# A nanobody against the helix and strands of a fungal EthD domain

The surface covered by this nanobody lies on an EthD domain-containing protein from Pleosporales. It consists of a helix bearing both aromatic and polar side chains, together with hydrophobic residues on the neighbouring strands. All structures and binding outcomes described here come from computation, and none has been measured.

Target sequence: MLPLFTVLIFGFRAANITHAEYKDHYDNVHVPLAKSIAGSAWPISHTRHYYGGNASLAAISAPMEWDSMAVLTFKDETHAFKFNYILGLPEAAARIHGDEKHFMAEGSPKMVVIGTDTSITKA

Starting nanobody sequence: QVQLQESGGGLVQPGGSLRLSCAASGSLNMFLFNGWYRQPPGKQREWVATIMPLGTTIYADSVKGRFAISRDNAKNTVYLQMNDLKPEDTAVYYCNADAFFRVSWGQGTQVTVSS

Co-folded model of the target and the binder:
């Protein structure tokens, strides 16, 4: 039994938008767009963790440069390939990158491919 | 970025075979997906085959059973064995190396299947 295939996406919000505006656009515009394009290739889960929008939590946290960290999990490497392929098609990529300009900074997003190099220790 | 160079294209009669090679300037272990694509005359580039890190291979329906992709990590080379070639397989064939939305492409090699 192989671990799920994991990709991390670090997002950096565009200048002059708030953390709330960033989260709202990502959750309600960008993800639905990407999901509609990906269809059956959509990951098993697309979990977004947002950093910096809660001042009390940010004050006690280590400073980080990213505003969001998404965890994408896929059934296997084939599933991840299909997702990468579909969203990488020219028309799809243009729509995705075009929407990113509304809420992401230059050079965002940054991706880290974990693959199956994952360890789990359960309670 | 890795540099990729295809070779092995040429003119072949229907039913014939060709083996394409894609030599990488760096280690293929630094890439998640290695693939072959083709661009038929007057058409857009289309996916043909992909080999993945654990050896899983997948193929477009139009080539399944006739084409076989393989990889030799020691030689940093990806291959496409093309058997039972048809006129419809005429295209410029491109290899790529993909690290999840970070893609390097070769320059292409012409395959022509004609009587």
């Amino acid at each position: 039994m192989l671990p799920l295939f994991t990709v991390l996406i670090f997002g950096f919000r565009a200048a002059n938008i708030t953390h709330a505006e960033y989260k709202d656009h990502y959750d309600n515009v960008h993800v639905p767009l990407a999901k509609s394009i990906a269809g059956s290739a959509w990951p098993i889960s697309h979990t977004r963790h947002y950093y910096g929008g809660n001042a009390s939590l940010a004050a006690i946290s280590a400073p980080m440069e990213w505003d969001s960290m998404a965890v994408l999990t896929f059934k296997d490497e084939t599933h991840a390939f299909k997702f990468n392929y579909i969203l990488g098609l020219p028309e799809a990529a243009a729509r995705i990158h075009g929407d990113e300009k509304h809420f992401m900074a230059e050079g965002s997003p940054k991706m880290v491919v974990i693959g199956t190099d994952t360890s789990i220790t359960k309670a | 970025q890795v540099q990729l160079q295809e070779s092995g294209g040429g003119l072949v009669q229907p039913g014939g075979s060709l083996r394409l090679s894609c030599a990488a300037s760096g280690s293929l272990n630094m890439f998640l997906f290695n693939g072959w694509y083709r661009q038929p005359p007057g058409k857009q580039r289309e996916w043909v085959a992909t080999i993945m890190p654990l050896g899983t291979t997948i193929y477009a329906d139009s080539v399944k059973g006739r084409f076989a992709i393989s990889r030799d990590n020691a030689k940093n080379t990806v291959y496409l064995q093309m058997n039972d070639l048809k006129p419809e397989d005429t295209a410029v064939y491109y290899c790529n190396a993909d690290a999840f939305f970070r893609v390097s492409w070769g320059q292409g090699t012409q395959v022509t299947v004609s009587s």

In the starting model, the binder's CDR2 loop sits at one end of the helix, around target E77, T78 and F81, while binder W47 in the framework rests on target F81 and Y85. In CDR1, binder L32 meets the target's strand residues F5 and V113, and binder F33 lies against the helix. CDR3 surrounds target N84 with binder D98, F100 and F101, and both of these rings also reach the strands.

Numbering is sequential along each chain and follows no antibody scheme. Each step applies one or more mutations to the best binder so far, called the running best.

## CDR2 and the end of the helix

Step 1 makes the CDR2 mutation L54R. With it, the modelled complex seems far more tightly bound. The original leucine lies against target E77 and forms a backbone hydrogen bond to it. Arginine still lies against E77 but also reaches target L2. Nearby, binder P53 gains contact with E77, while binder T56 loses its hydrogen bond to that residue. A long, positively charged side chain plausibly suits this acidic spot, although no salt bridge is seen. L54R is carried forward.

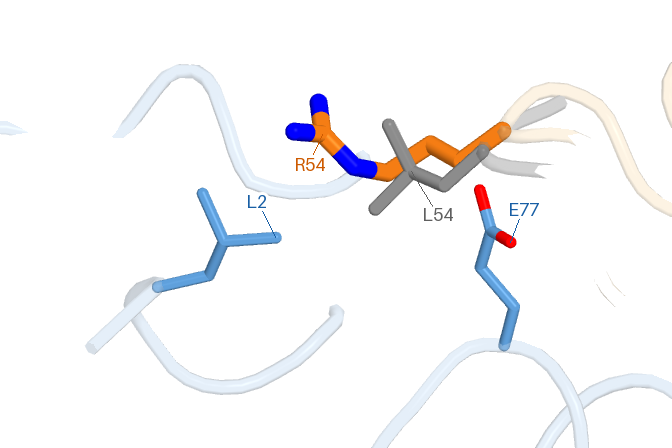
L54R is shown beside target L2 and E77, with the old side chain in gray, the new one in orange and target residues in blue. Here and below, any dashes link polar atoms that lie close in one sampled model; some don't hold up in repeat predictions, and the text doesn't count them.

Step 2 combines M52L in CDR2 with V103P in CDR3. Scoring the pair suggests better predicted binding, and both join the running best. Leucine covers target E77, T78 and F81 just as methionine does, binder position 103 has no lasting contact in either form, and binder F100 loses target A80. These contacts do not explain the gain. Both new residues are less flexible than those they replace, which may help, but neither can be credited alone.

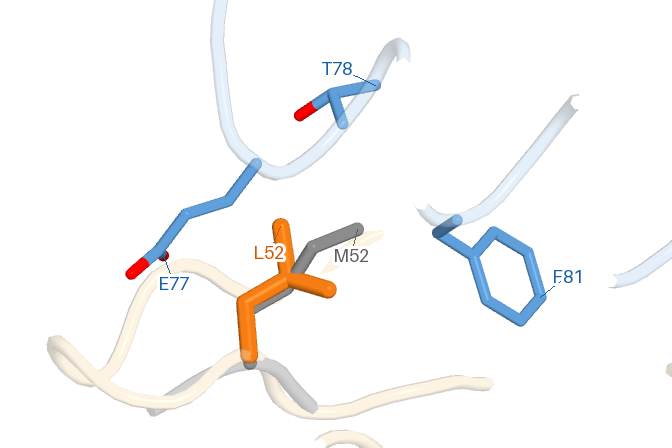
M52L is shown with target E77, T78 and F81.

Step 3 assesses the CDR2 variant I58L, whose predicted binding is on par with that of the running best. Either isomer rests on target T78 and F81, so this patch appears to accept an aliphatic side chain wherever it branches. The running best keeps I58.

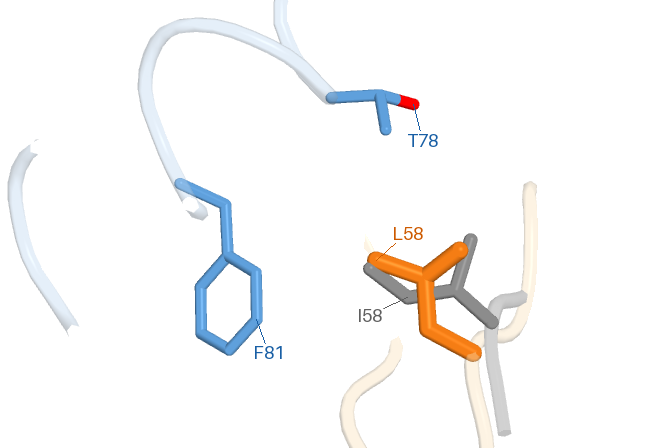
I58L is shown with target T78 and F81.

## The CDR1 periphery and the loops along the helix

Step 4 introduces N29L in CDR1. My guess from the model is that it leaves binding essentially unchanged. Neither side chain stays in contact with the target, so the added hydrophobic surface presumably has nothing to bury against. The mutation is not kept.

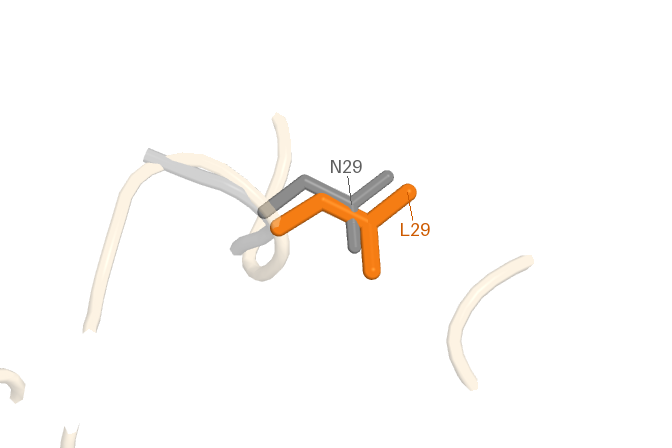
N29L is shown with no target residue near enough to be drawn.

Step 5 sets L52I, R54G, I58L and F101L against the running best, and the prediction is weaker binding. Binder I52 keeps target E77 but loses T78 and F81, and glycine gives up the arginine's contacts with target L2 and E77. Binder L58 retains the isoleucine's partners. In CDR3, the smaller L101 preserves the backbone hydrogen bond to target N84 but no longer reaches F83 or G88. Thinner packing in both loops probably outweighs a new hydrogen bond from binder R102 to the backbone of target P109. The set is discarded.

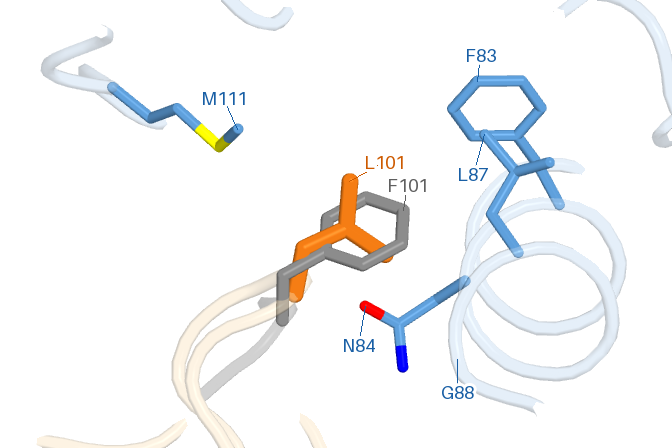
F101L is shown with target F83, N84, L87, G88 and M111.

In step 6, pairing L52I with P53A within CDR2 is predicted to disfavor binding. Isoleucine again fails to reach target F81, and alanine only grazes target E77, on which the proline rests. Binder R54 trades target L2 for a hydrogen bond to target T116, and binder L32 loses target V113. Branching next to the backbone may fit position 52 poorly, though removing the proline could also loosen the loop. Neither mutation is retained.

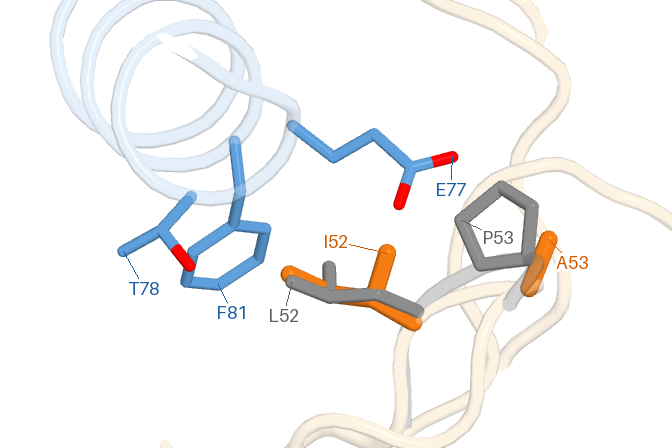
L52I and P53A are shown with target E77, T78 and F81.

## Target N84 and the T78–F81 patch

With the single CDR3 mutation D98T, in step 7, the modelled complex seems far more loosely bound. Binder D98 forms a hydrogen bond to target N84, whereas the threonine variant cannot be placed reliably on the target. Its contacts are therefore unknown, but the result suggests that the charge and geometry of aspartate matter beside this amide. D98 stays.

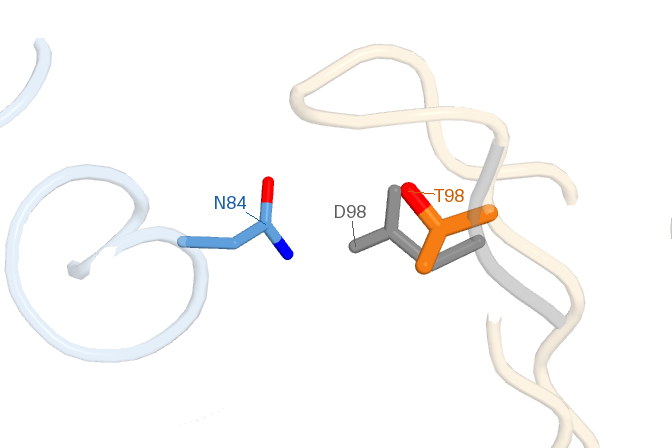
D98T is shown with target N84.

Step 8 brings together F31Y, P53S, I58D and P103G. Scoring them suggests much poorer predicted binding. Aspartate at binder position 58 abandons target T78 and F81 and only brushes K82. Serine at 53 forms hydrogen bonds to target E77, but binder R54 loses its packing against target L2 and E77. Binder positions 31 and 103 remain without stable contacts. Placing a charge against an aromatic patch is a likely cost, though it is not tested alone, and the running best stands.

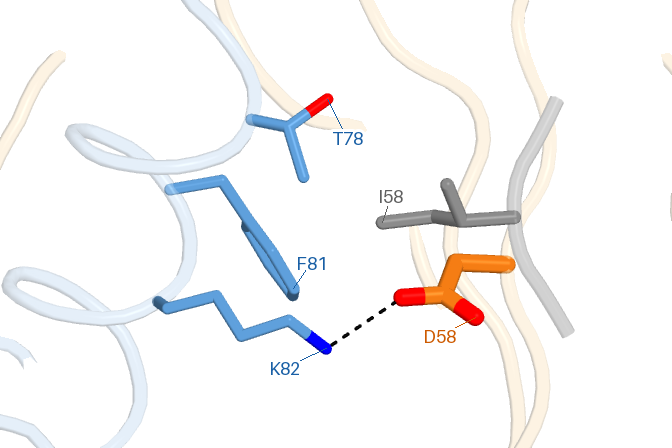
I58D is shown with target T78, F81 and K82.

The variant assessed in step 9 carries I58L and D98W, and its computed binding is far weaker than that of the running best. No dependable arrangement of the complex emerges. Because I58L alone is neutral, suspicion falls on the bulky tryptophan, which cannot accept a hydrogen bond from target N84 as aspartate can. The pair is dropped.

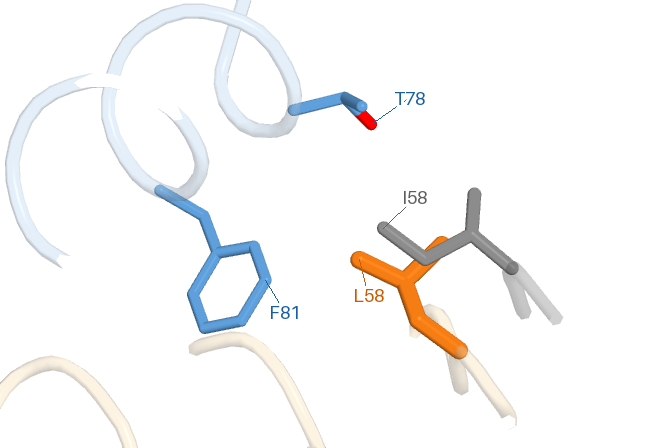
I58L is shown beside target T78 and F81.

## The hydrophobic surface between helix and strands

Step 10 introduces I58R and F100H. My guess, following the prediction, is that they weaken binding greatly. In the running best, binder F100 sits among target V7, F83, N84, M111 and V113, and binder I58 covers target T78 and F81. The variant has no convincing docked position. Both mutations put polar groups on largely nonpolar surfaces, so either could be responsible, and neither is kept.

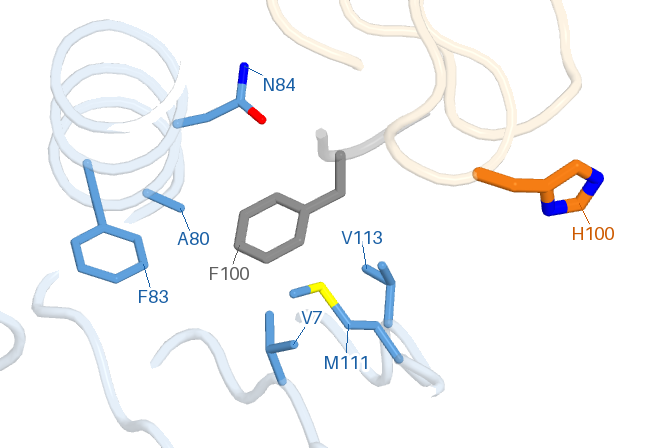
F100H, laid onto the earlier design's pose, is shown with target V7, A80, F83, N84, M111 and V113.

Step 11 compares L32K, F33L, R54N and F101Y with the running best, and predicted binding is far weaker. The original residues span the site: binder L32 on target F5 and V113, binder F33 on target A80, F81 and N84, binder R54 beside target E77, and binder F101 around target L87. The model cannot settle on a binding mode for the variant. Charge on the hydrophobic strands, a lost ring, a shorter reach and an added hydroxyl are all possible costs. All are set aside.

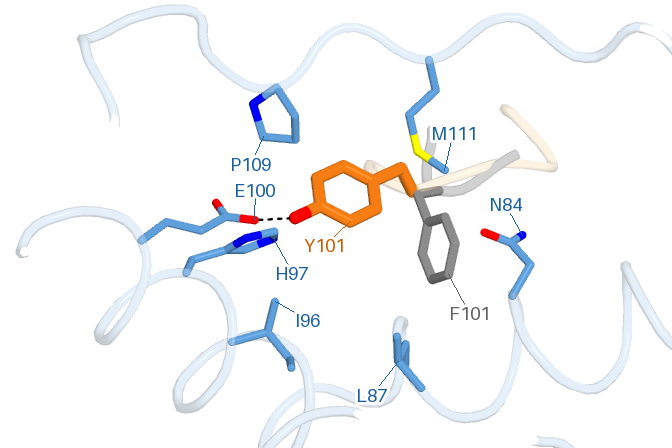
F101Y is shown with target N84, L87, I96, H97, E100, P109 and M111.

## The loop residues flanking the helix

In step 12, the combination of N34L, P53R, I58L and A99K within the binding loops is predicted to favor binding. Binder R53 replaces the proline's packing on target E77 with a backbone hydrogen bond, and binder K99 just reaches target V113. Binder L34 makes no lasting contact, while binder L58 keeps target T78 and F81. Binder F100 and F101 lose target V113 and G88, respectively.

The contacts explain this gain only in part. More positive charge near target E77 may help, and the earlier neutrality of I58L points toward the other mutations without singling one out. The whole set enters the running best.

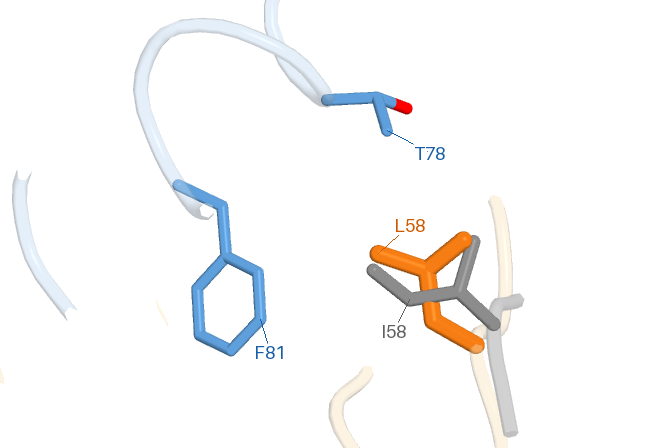
I58L is shown against target T78 and F81.

With F33L, L58H, K99I and F101V, in step 13, the predicted complex seems far more loosely bound. Binder L33 loses target A80, and binder H58 leaves target T78 and F81. Binder V101 gives up target M111, which binder I99 merely skims. Binder R102 gains contacts, including a salt bridge to target E100, but binder L32, L52 and R53 each lose an interaction. The new polar contacts apparently cannot make up for eroded packing across the site, and the variant is rejected.

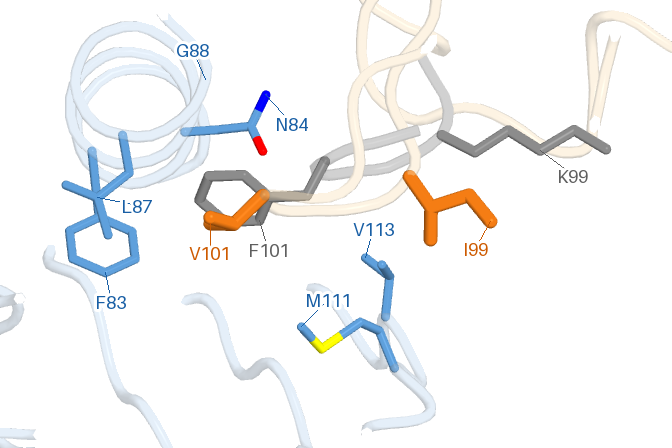
F101V and K99I are shown with target F83, N84, L87, G88, M111 and V113.

Step 14 makes L52F, R53L, D98E and F101L, and scoring suggests much poorer binding in the model. Binder F52 keeps the leucine's partners, and binder E98 still bonds to target N84. However, binder positions 53 and 54 both lose their backbone hydrogen bonds to target E77, and binder L101 loses target F83 and L87. The larger residues at 52 and 98 may preserve their own contacts while displacing their neighbours. The running best is unchanged.

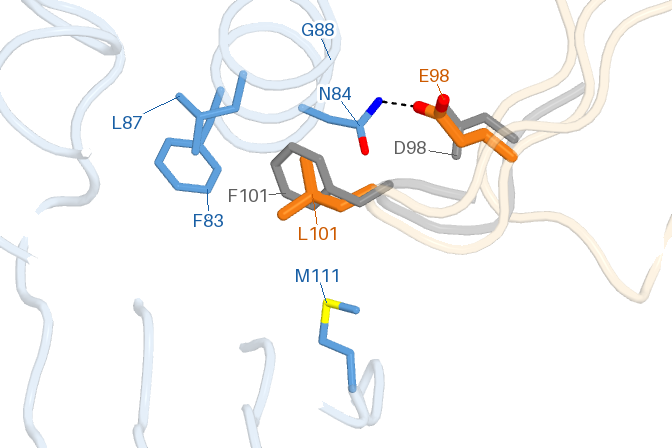
F101L and D98E are shown with target F83, N84, L87, G88 and M111.

Step 15 assesses L52Y with F101Y, and binding is expected to be far weaker than that of the running best. Binder L52 ordinarily fits against target E77, T78 and F81, and binder F101 against target F83, N84, L87 and M111. The double tyrosine variant yields no trustworthy placement. Excess bulk at 52 or a poorly accommodated hydroxyl at 101 could account for this, and neither mutation goes forward.

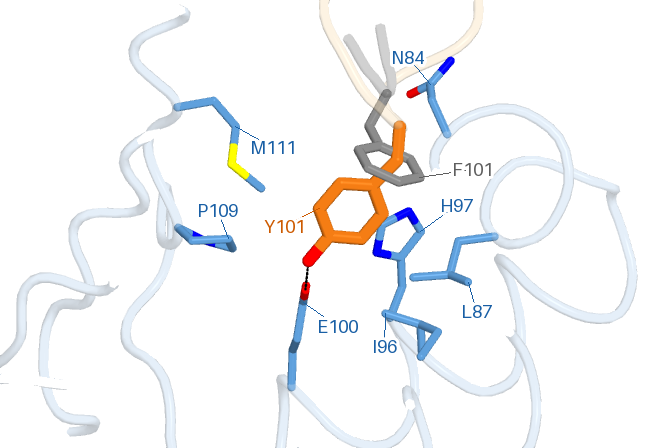
F101Y is shown among target N84, L87, I96, H97, E100, P109 and M111.

## The strand contacts and CDR2

Step 16 combines L32F, T50D, L58F and F100Y. My guess from the computation is that they weaken binding severely. The variant's position on the target is uncertain, so only the old contacts offer clues. Binder T50 touches target F81, an unpromising partner for a carboxylate. Binder F100 lies among target V7, F74, F83, N84 and M111, where a hydroxyl may be costly to bury. The added rings at binder positions 32 and 58 could also crowd the interface. None is adopted.

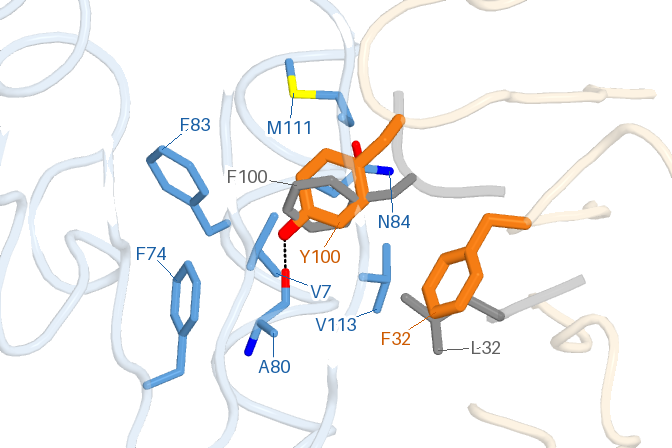
F100Y and L32F are shown with target V7, F74, A80, F83, N84, M111 and V113.

Step 17 sets L32M and R53Y against the running best, and computed binding is weaker. Methionine still covers target F5 and V113, and tyrosine retains the backbone hydrogen bond to target E77. The changes are indirect: target A80 passes from binder F33 to binder F100, and binder R54 loses its backbone bond to E77. That loss, or the removal of a positive charge near the glutamate, may contribute. The binder keeps L32 and R53.

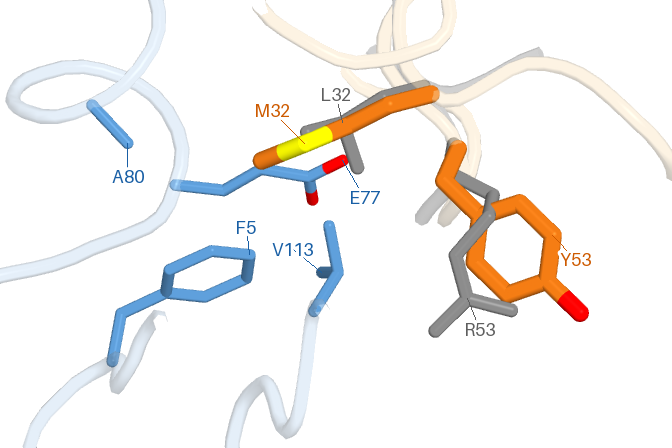
L32M and R53Y are shown with target F5, E77, A80 and V113.

In step 18, placing L52W and F100W within the binding region is predicted to disfavor binding strongly. The model finds no reliable fit for this variant. Binder L52 already lies against the helix and binder F100 between helix and strands, so tryptophan probably exceeds the available space at one or both positions. The pair is not kept.

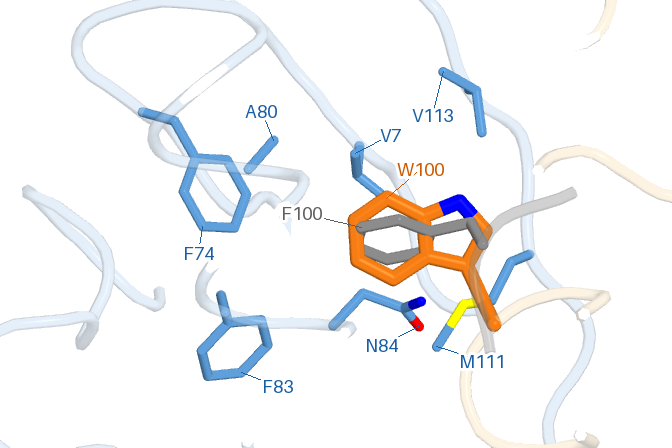
F100W is shown with target V7, F74, A80, F83, N84, M111 and V113.

## The interface as a whole

The best design overall is the one from step 12. It carries N34L, M52L, P53R, L54R, I58L, A99K and V103P, and its predicted binding is far better than that of the starting nanobody. Its interface is modelled with confidence and includes a framework contact between binder Y37 and target Y85.

Final sequence: QVQLQESGGGLVQPGGSLRLSCAASGSLNMFLFLGWYRQPPGKQREWVATILRRGTTLYADSVKGRFAISRDNAKNTVYLQMNDLKPEDTAVYYCNADKFFRPSWGQGTQVTVSS

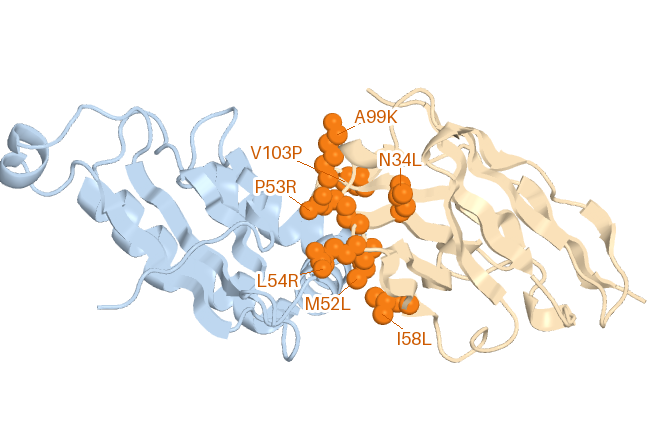
The final complex is shown with the target in pale blue, the binder in pale orange and the side chains that differ from the start as orange spheres.

The predictions favor a binder that covers the helix and strands with closely fitting hydrophobic side chains. Binder F100 and F101 bridge the two, binder F33 and W47 lie on the helix, and binder L32 covers target F5 and V113. Around target T78 and F81, the favored binder residues are leucine at 52 and either leucine or isoleucine at 58.

Among polar contacts, single mutations give the clearest guidance: the predictions favor aspartate at binder position 98, facing target N84, and arginine at 54, beside target E77 and L2. A further arginine at 53 belongs to the best design, although its own contribution is not isolated.

The predictions argue against replacing binder D98, putting charged or polar groups on the hydrophobic patches, shrinking the rings at binder positions 33 and 101, or adding bulk at 52, 100 and 101. Apart from the evidence on D98, these cautions rest on combined mutations and are less certain for any one position.